Client: The target is TsaE from Bacillales, a protein involved in making the tRNA modification threonylcarbamoyladenosine. The binder is a 91-residue minibinder.

Target sequence: MVYEWHVYGVEETQRFAEMLGSRLAPGDLLALEGDLGAGKTTFTQGLARGLEVRGTVNSPTFTIIKEYQGRLPLYHMDVYRVGEDVDSLGLDDYFFGEGVTVVEWASLIEEVLPPERLTVTLRTTGESARLIQLVPEGDRYVKLCEEIEW

Starting binder: SKALALVESLAKLAEEKGQDTEPVVSGPFKVIEKLLKKIAETDNEFKKENYAKDVLFAIKMDFPVLTLDDIEKILKENGVDEVAAMLRALR

The two are predicted to dock like this:
């Protein structure tokens, strides 16, 4: 099942993400997908605000994993450069830990992701228009999506 | 393989446009090969579209000198028409 909302501009994208981030719980896993230039980093910055993370959240592309602390730990991953070494990174410690994990390029490691997760897809639908699509897998994420009023 | 031919064609055009492609050859091949396999294996159109967008993004990350028109042409020339069609739909 797909849950969808239209948002307009960077600020609304961040406000949606902040609302979502405020509802995240320990062990939540988000797979972040999106069109080129659709605002995945902008969305993650909003999530971080909803998690009350202090400081600036930046792309982890070259460091693979960045850790932040808010009301919960935030593990922001970009697995583009991981290659065949994915199993050696100890990713289960993050996935099954007490923080929230956000994974960019999740399609490259789907075989090692927990089957219960929330896929967030950002799509460009116009000049400043975006479509946010949430695909929940697991009862926790279905309830999370059903409770969203935007 | 289709992924290797695609990456070699992309690298050749990028070199003609002045990009040093030596560091890129093995990285994008592995990513693109994995994504093309996922596209071929899935019946889920939503996932297929996301994988195709990941192919386009991988190409742009590793061959930044190439325009979207360049990429679409090379995709068609290498028989990756489904990804090329998705690129056109996104424009």
């Amino acid at each position: 099942m797909v849950y969808e909302w239209h948002v307009y501009g960077v600020e609304e994208t961040q406000r949606f993400a902040e609302m979502l981030g405020s509802r995240l719980a320990p062990g939540d896993l988000l797979a972040l997908e999106g069109d080129l230039g659709a605002g995945k980093t902008t969305f993650t910055q909003g999530l971080a605000r909803g998690l009350e993370v202090r400081g600036t959240v930046n792309s982890p592309t070259f460091t693979i994993i960045k850790e932040y602390q808010g009301r919960l730990p935030l593990y922001h991953m970009d697995v583009y450069r991981v290659g065949e070494d994915v199993d050696s990174l100890g990713l289960d410690d993050y996935f099954f830990g007490e923080g929230v994990t956000v994974v960019e390029w999740a399609s490259l490691i789907e075989e090692v992701l927990p089957p219960e997760r929330l896929t967030v897809t950002l799509r460009t639908t116009g000049e400043s228009a975006r479509l946010i699509q949430l695909v929940p897998e697991g009862d926790r994420y279905v309830k999370l999506c059903e409770e969203i009023e935007w | 393989s289709k992924a290797l031919a695609l990456v070699e064609s992309l690298a050749k055009l990028a070199e003609e446009k002045g990009q040093d492609t030596e560091p890129v050859v093995s990285g994008p091949f592995k990513v693109i090969e994995k994504l093309l396999k996922k596209i071929a294996e899935t019946d889920n159109e939503f996932k297929k579209e996301n994988y195709a967008k990941d192919v386009l993004f991988a190409i742009k990350m590793d061959f930044p000198v190439l325009t979207l028109d360049d990429i679409e042409k090379i995709l068609k020339e290498n028989g990756v028409d489904e990804v090329a069609a998705m690129l056109r739909a996104l424009r």

What is the site like?

Consultant: Binder helices 2 and 3 cover a hydrophobic patch formed by target Y80, W105 and L108. Around it lie the target's acidic E33, D35, E110 and E111, and strands carrying T121, R123 and Q133. All structures and binding effects here are computed rather than measured, and could be mistaken.

Client: With the starting binder as the baseline, evaluate the effect of K34S+F46I on affinity.

Consultant: Predicted affinity decreases. Binder K34 forms a salt bridge with target E111 and a hydrogen bond to the backbone of target L108, while binder F46 rests on target T121, Q133 and V135. The smaller replacements probably cannot cover those contacts, though the variant has no reliable pose to confirm it.

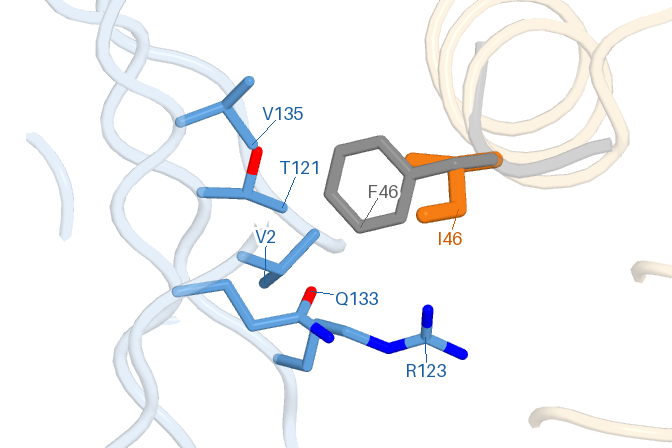
F46I, laid onto the earlier design's pose, with the old side chain gray, the new one orange and target residues, including T121, Q133 and V135, blue. These views use one predicted model apiece and draw its polar contacts as dashes; a bond that most other predictions lack is treated as absent in the text.

Client: Claim: K34R+E49G and the baseline bind about equally. True or false?

Consultant: False; the variant is predicted to bind worse. Arginine preserves the charge at binder position 34, but glycine cannot replace the salt bridge from binder E49 to target R123, and may loosen helix 3. That is inference, since the variant's placement is uncertain.

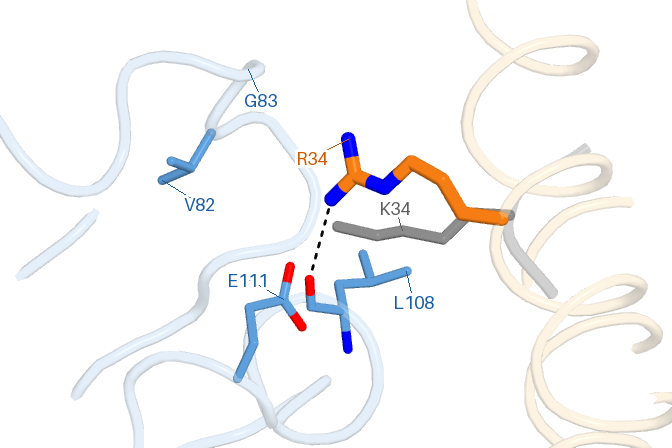
K34R beside target L108 and E111.

Client: G27R+K53S: keep or toss, binding-wise?

Consultant: Keep; predicted binding improves greatly, making this the baseline. Where glycine has no stable contact, binder R27 lies against target R81 and hydrogen-bonds to the backbone of target Y80. Binder S53 gives up a salt bridge with target D35, but hydrogen-bonds to the backbone of target G34 and removes a positive charge near target R123. Binder L90 also settles against target D35. Both added reach and reduced repulsion may contribute.

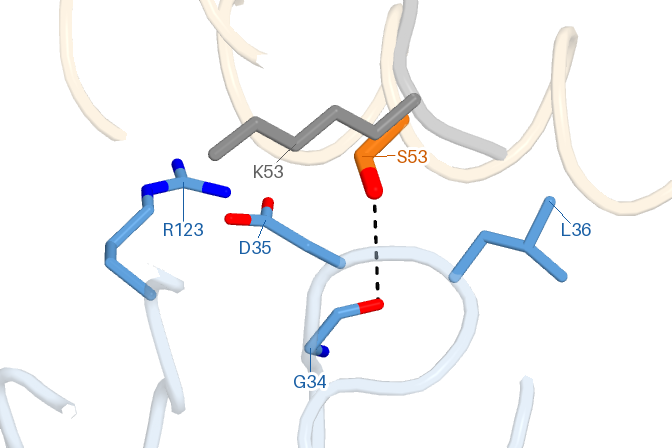
K53S near target G34, D35 and R123.

Client: Tell me whether Y51R+S53W affects binding.

Consultant: It seems to: modelled binding weakens. Binder R51 gains a salt bridge with target E33 but loses tyrosine's packing and hydrogen bond with target E110. Binder W53 trades serine's hydrogen bond for contact with target D35 and L36, and binder L90 leaves target D35. The new contacts apparently do not repay the lost ones.

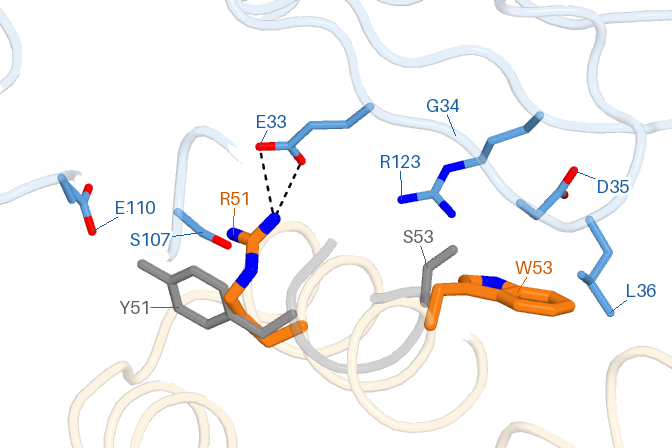
Y51R+S53W among target E33, D35, L36, S107 and E110.

Client: Does R27Y+K38S bind less or more avidly than the baseline?

Consultant: Less avidly, by prediction. Binder Y27 still touches target R81 but lacks the hydrogen bond to the backbone of target Y80. Shortening binder K38 removes its salt bridge with target E110. Helix 2 thus loses polar attachments at both positions, and either could matter.

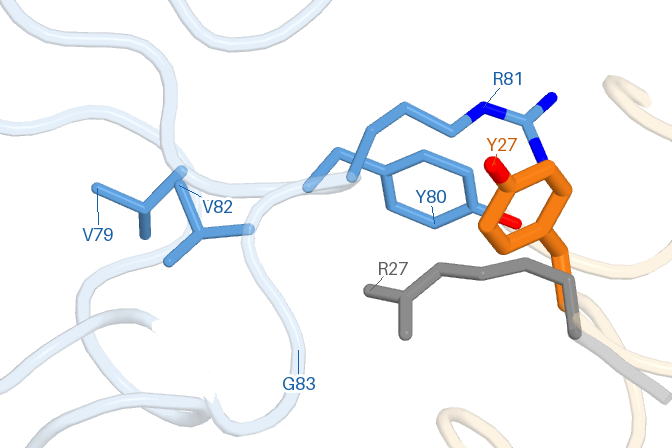
R27Y beside target Y80, R81 and V82.

Client: Evaluate the effect of K34H+N50H on affinity.

Consultant: Computed affinity falls sharply, and no dependable pose emerges. In the baseline, binder N50 sits against target E33 and hydrogen-bonds to target T121 and R123, an arrangement a histidine ring may not fit. At binder position 34, the shorter, mostly neutral histidine is probably a poor partner for target E111.

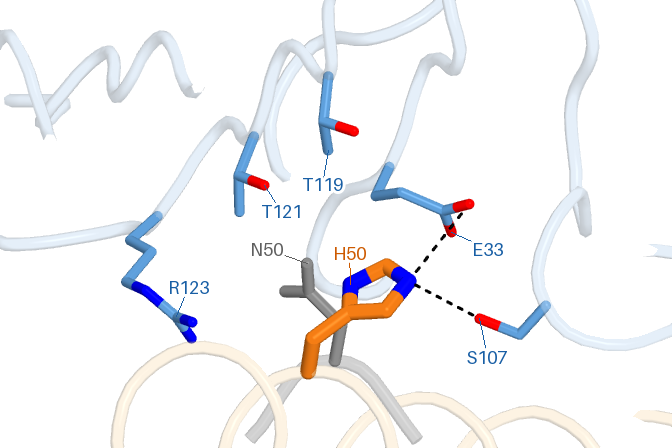
N50H near target E33, T121 and R123.

Client: Claim: F46E+S53K and the baseline bind about equally. True or false?

Consultant: False; predicted binding is far worse. Glutamate puts a charge where binder F46 covers target V2 and Q133 in this baseline, and restoring binder K53 may revive repulsion with target R123. Without a trustworthy pose, both explanations are tentative.

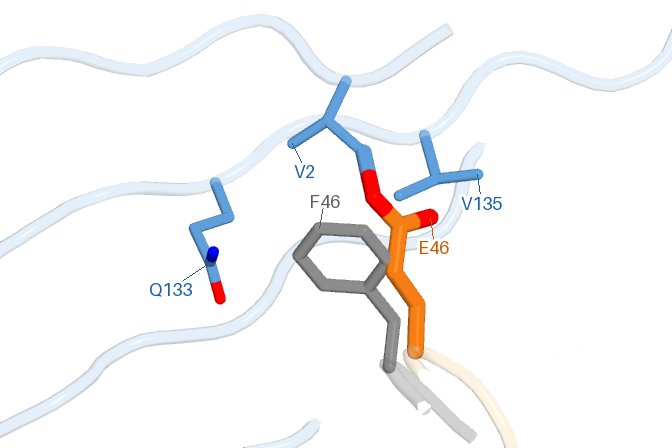
F46E beside target V2, Q133 and V135.

Client: Y51Q+D54M: keep or toss?

Consultant: Toss; modelled binding worsens greatly. Binder Y51 hydrogen-bonds to target E110, and binder D54 to target S107 while touching target W105. Glutamine lacks the ring's broad surface, and methionine lacks aspartate's hydrogen-bonding oxygens. This may unsettle the middle of the interface, although the variant cannot be placed reliably.

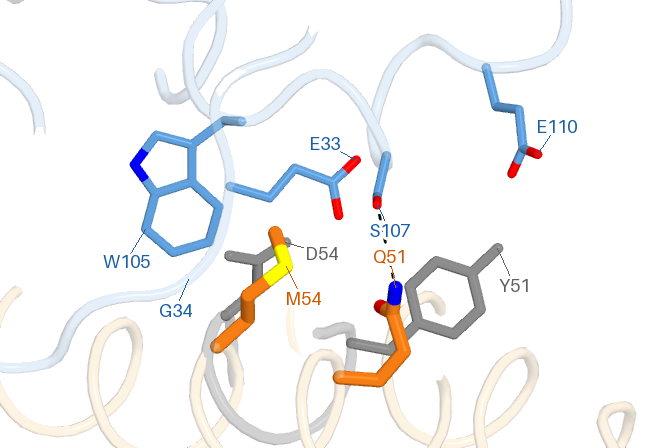
Y51Q+D54M near target W105, S107 and E110.

Client: Tell me whether F46E+D54M affects binding.

Consultant: It seems to: predicted binding weakens severely, again with no clear pose. Losing both the ring at binder position 46 and the polar group at 54 is a plausible cause. Each edit also fares badly with another partner, but neither appears alone, so their shares are unknown.

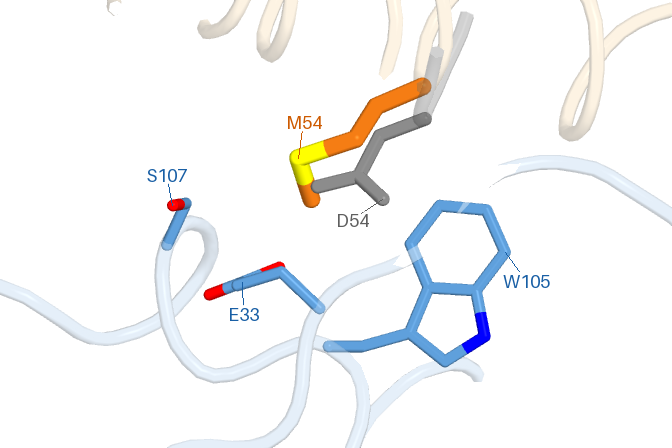
D54M among target E33, W105 and S107.

Client: Does L35F+L90Y bind less or more avidly than the baseline?

Consultant: It is expected to bind less avidly. Binder F35 extends beyond target L108 to target W105 and S107, and binder Y90 adds packing and a backbone hydrogen bond with target L36. However, binder D54 loses its hydrogen bond to target S107. The extra bulk may disturb that central pairing, so more contact need not mean a better fit.

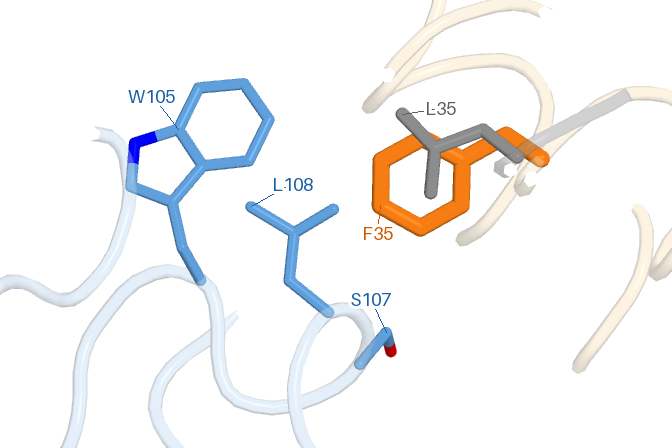
L35F beside target W105, S107 and L108.

Client: Evaluate the effect of F57R+M86K on affinity.

Consultant: Predicted affinity increases, and this becomes the baseline. Binder R57 retains phenylalanine's contacts with target L36 and W105 and also reaches target K40. Binder M86 only grazes target D35, whereas lysine forms a salt bridge with it. These gains apparently outweigh placing the new positive charges near target K40 and R123.

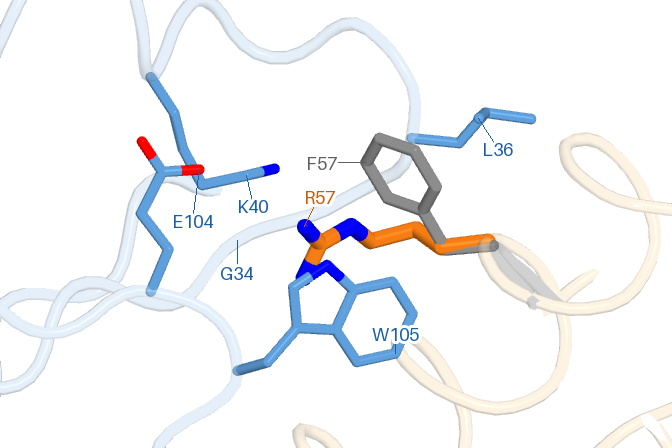
F57R near target L36, K40 and W105.

Client: Claim: P28T+F46Y and the baseline bind about equally. True or false?

Consultant: False; the variant is predicted to bind better and becomes the baseline. Binder Y46 keeps a ring on target T121, Q133 and V135, reaches target T119, and hydrogen-bonds to target T121. Its backbone also bonds to target R123. Binder T28 merely brushes target Y80, but replacing proline may steady helix 2, so the credit cannot go to tyrosine alone.

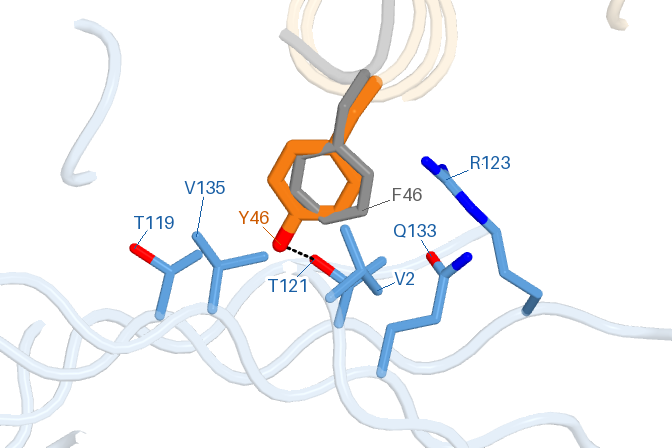
F46Y among target T119, T121, R123, Q133 and V135.

Client: R57L+D62N: keep or toss?

Consultant: Either. Computed binding is about the same, so the baseline stays. Binder L57 still lies on target L36 and W105, losing both the contact and the charge conflict with target K40. Binder N62 preserves the hydrogen bond to target Y80. Elsewhere, some packing on target Y80 and W105 disappears while binder R27 gains hydrogen bonds to the target backbone, so the changes may cancel.

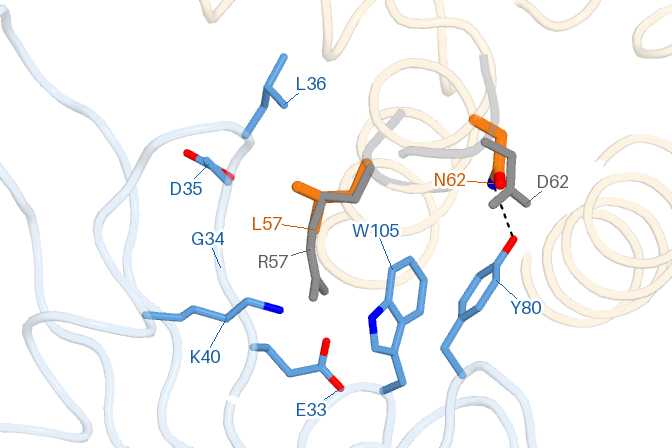
R57L+D62N near target L36, K40, Y80 and W105.

Client: Tell me whether D54I+R57L affects binding.

Consultant: It seems to: predicted binding weakens. Binder I54 still touches target W105 and removes a negative charge near target E33, but cannot hydrogen-bond to target S107. Binder L57 makes the same contacts as in the previous, neutral variant. That points toward D54I as the cost, without isolating it.

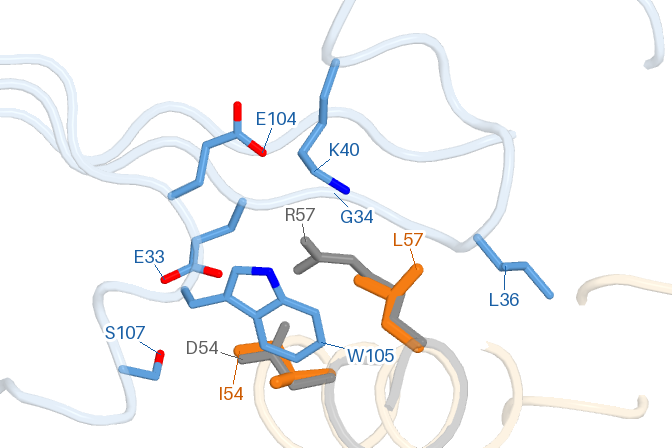
D54I+R57L among target E33, L36, W105 and S107.

Client: Does N50E+R57F bind less or more avidly than the baseline?

Consultant: Far less avidly, by prediction. Binder E50 loses asparagine's hydrogen bonds to target T121 and R123 and brings a negative charge near target E33 and E110. Binder Y46 also lets go of target T119 and T121. Binder F57 preserves arginine's packing and occurs in earlier baselines, so N50E is the likelier cause.

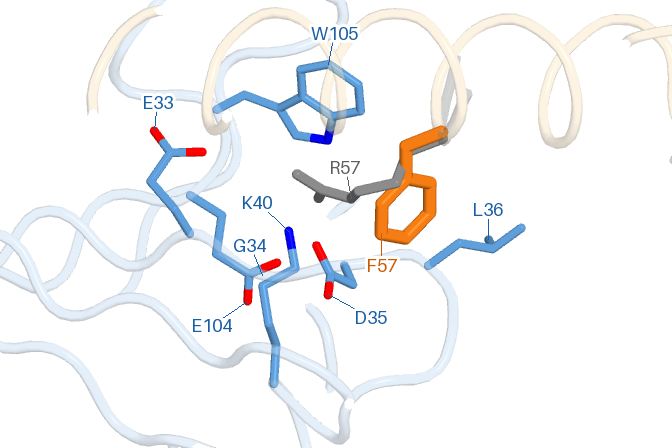
R57F beside target L36, K40 and W105.

Client: Which design ranks best overall?

Consultant: The one carrying G27R+P28T+F46Y+K53S+F57R+M86K. It is predicted to bind far better than the start, with a confidently modelled interface.

Final binder: SKALALVESLAKLAEEKGQDTEPVVSRTFKVIEKLLKKIAETDNEYKKENYASDVLRAIKMDFPVLTLDDIEKILKENGVDEVAAKLRALR

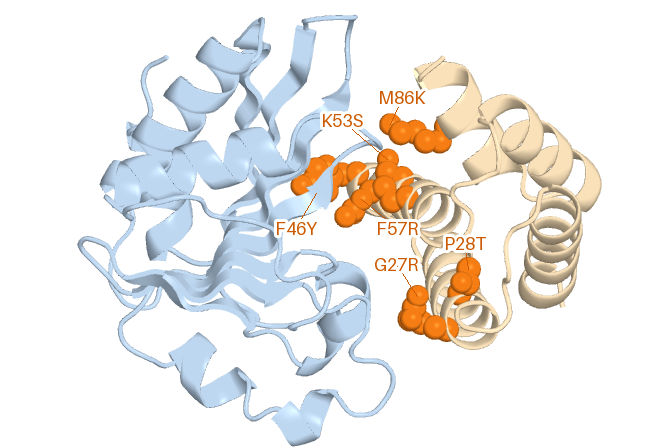
The whole final complex, with the target pale blue, the binder pale orange and side chains that differ from the start as orange spheres.

Client: What does this target want from a binder?

Consultant: The edits come in pairs, so preferences at single positions are inferred. On binder helix 3, the predictions favor an aromatic ring at 46, particularly tyrosine, over the target strands. They favor hydrogen bonds from binder N50 to target T121 and R123, binder Y51 to target E110, and binder D54 to target S107, with a small polar residue at binder position 53. Binder position 57 accepts arginine or a hydrophobic side chain against target L36 and W105, while binder V31, L35, A58 and M61 cover the hydrophobic patch.

Around that core, the predictions favor long, positive side chains: binder R27 reaching target Y80 and R81, and binder K34, K38 and K86 pairing with target E111, E110 and D35, respectively. In the binder, they disfavor shortening K34 or K38, glutamate at 46 or 50, glycine at 49, histidine at 50, losing the ring at 51, nonpolar residues at 54, and added bulk at 53 or at 35 and 90 together.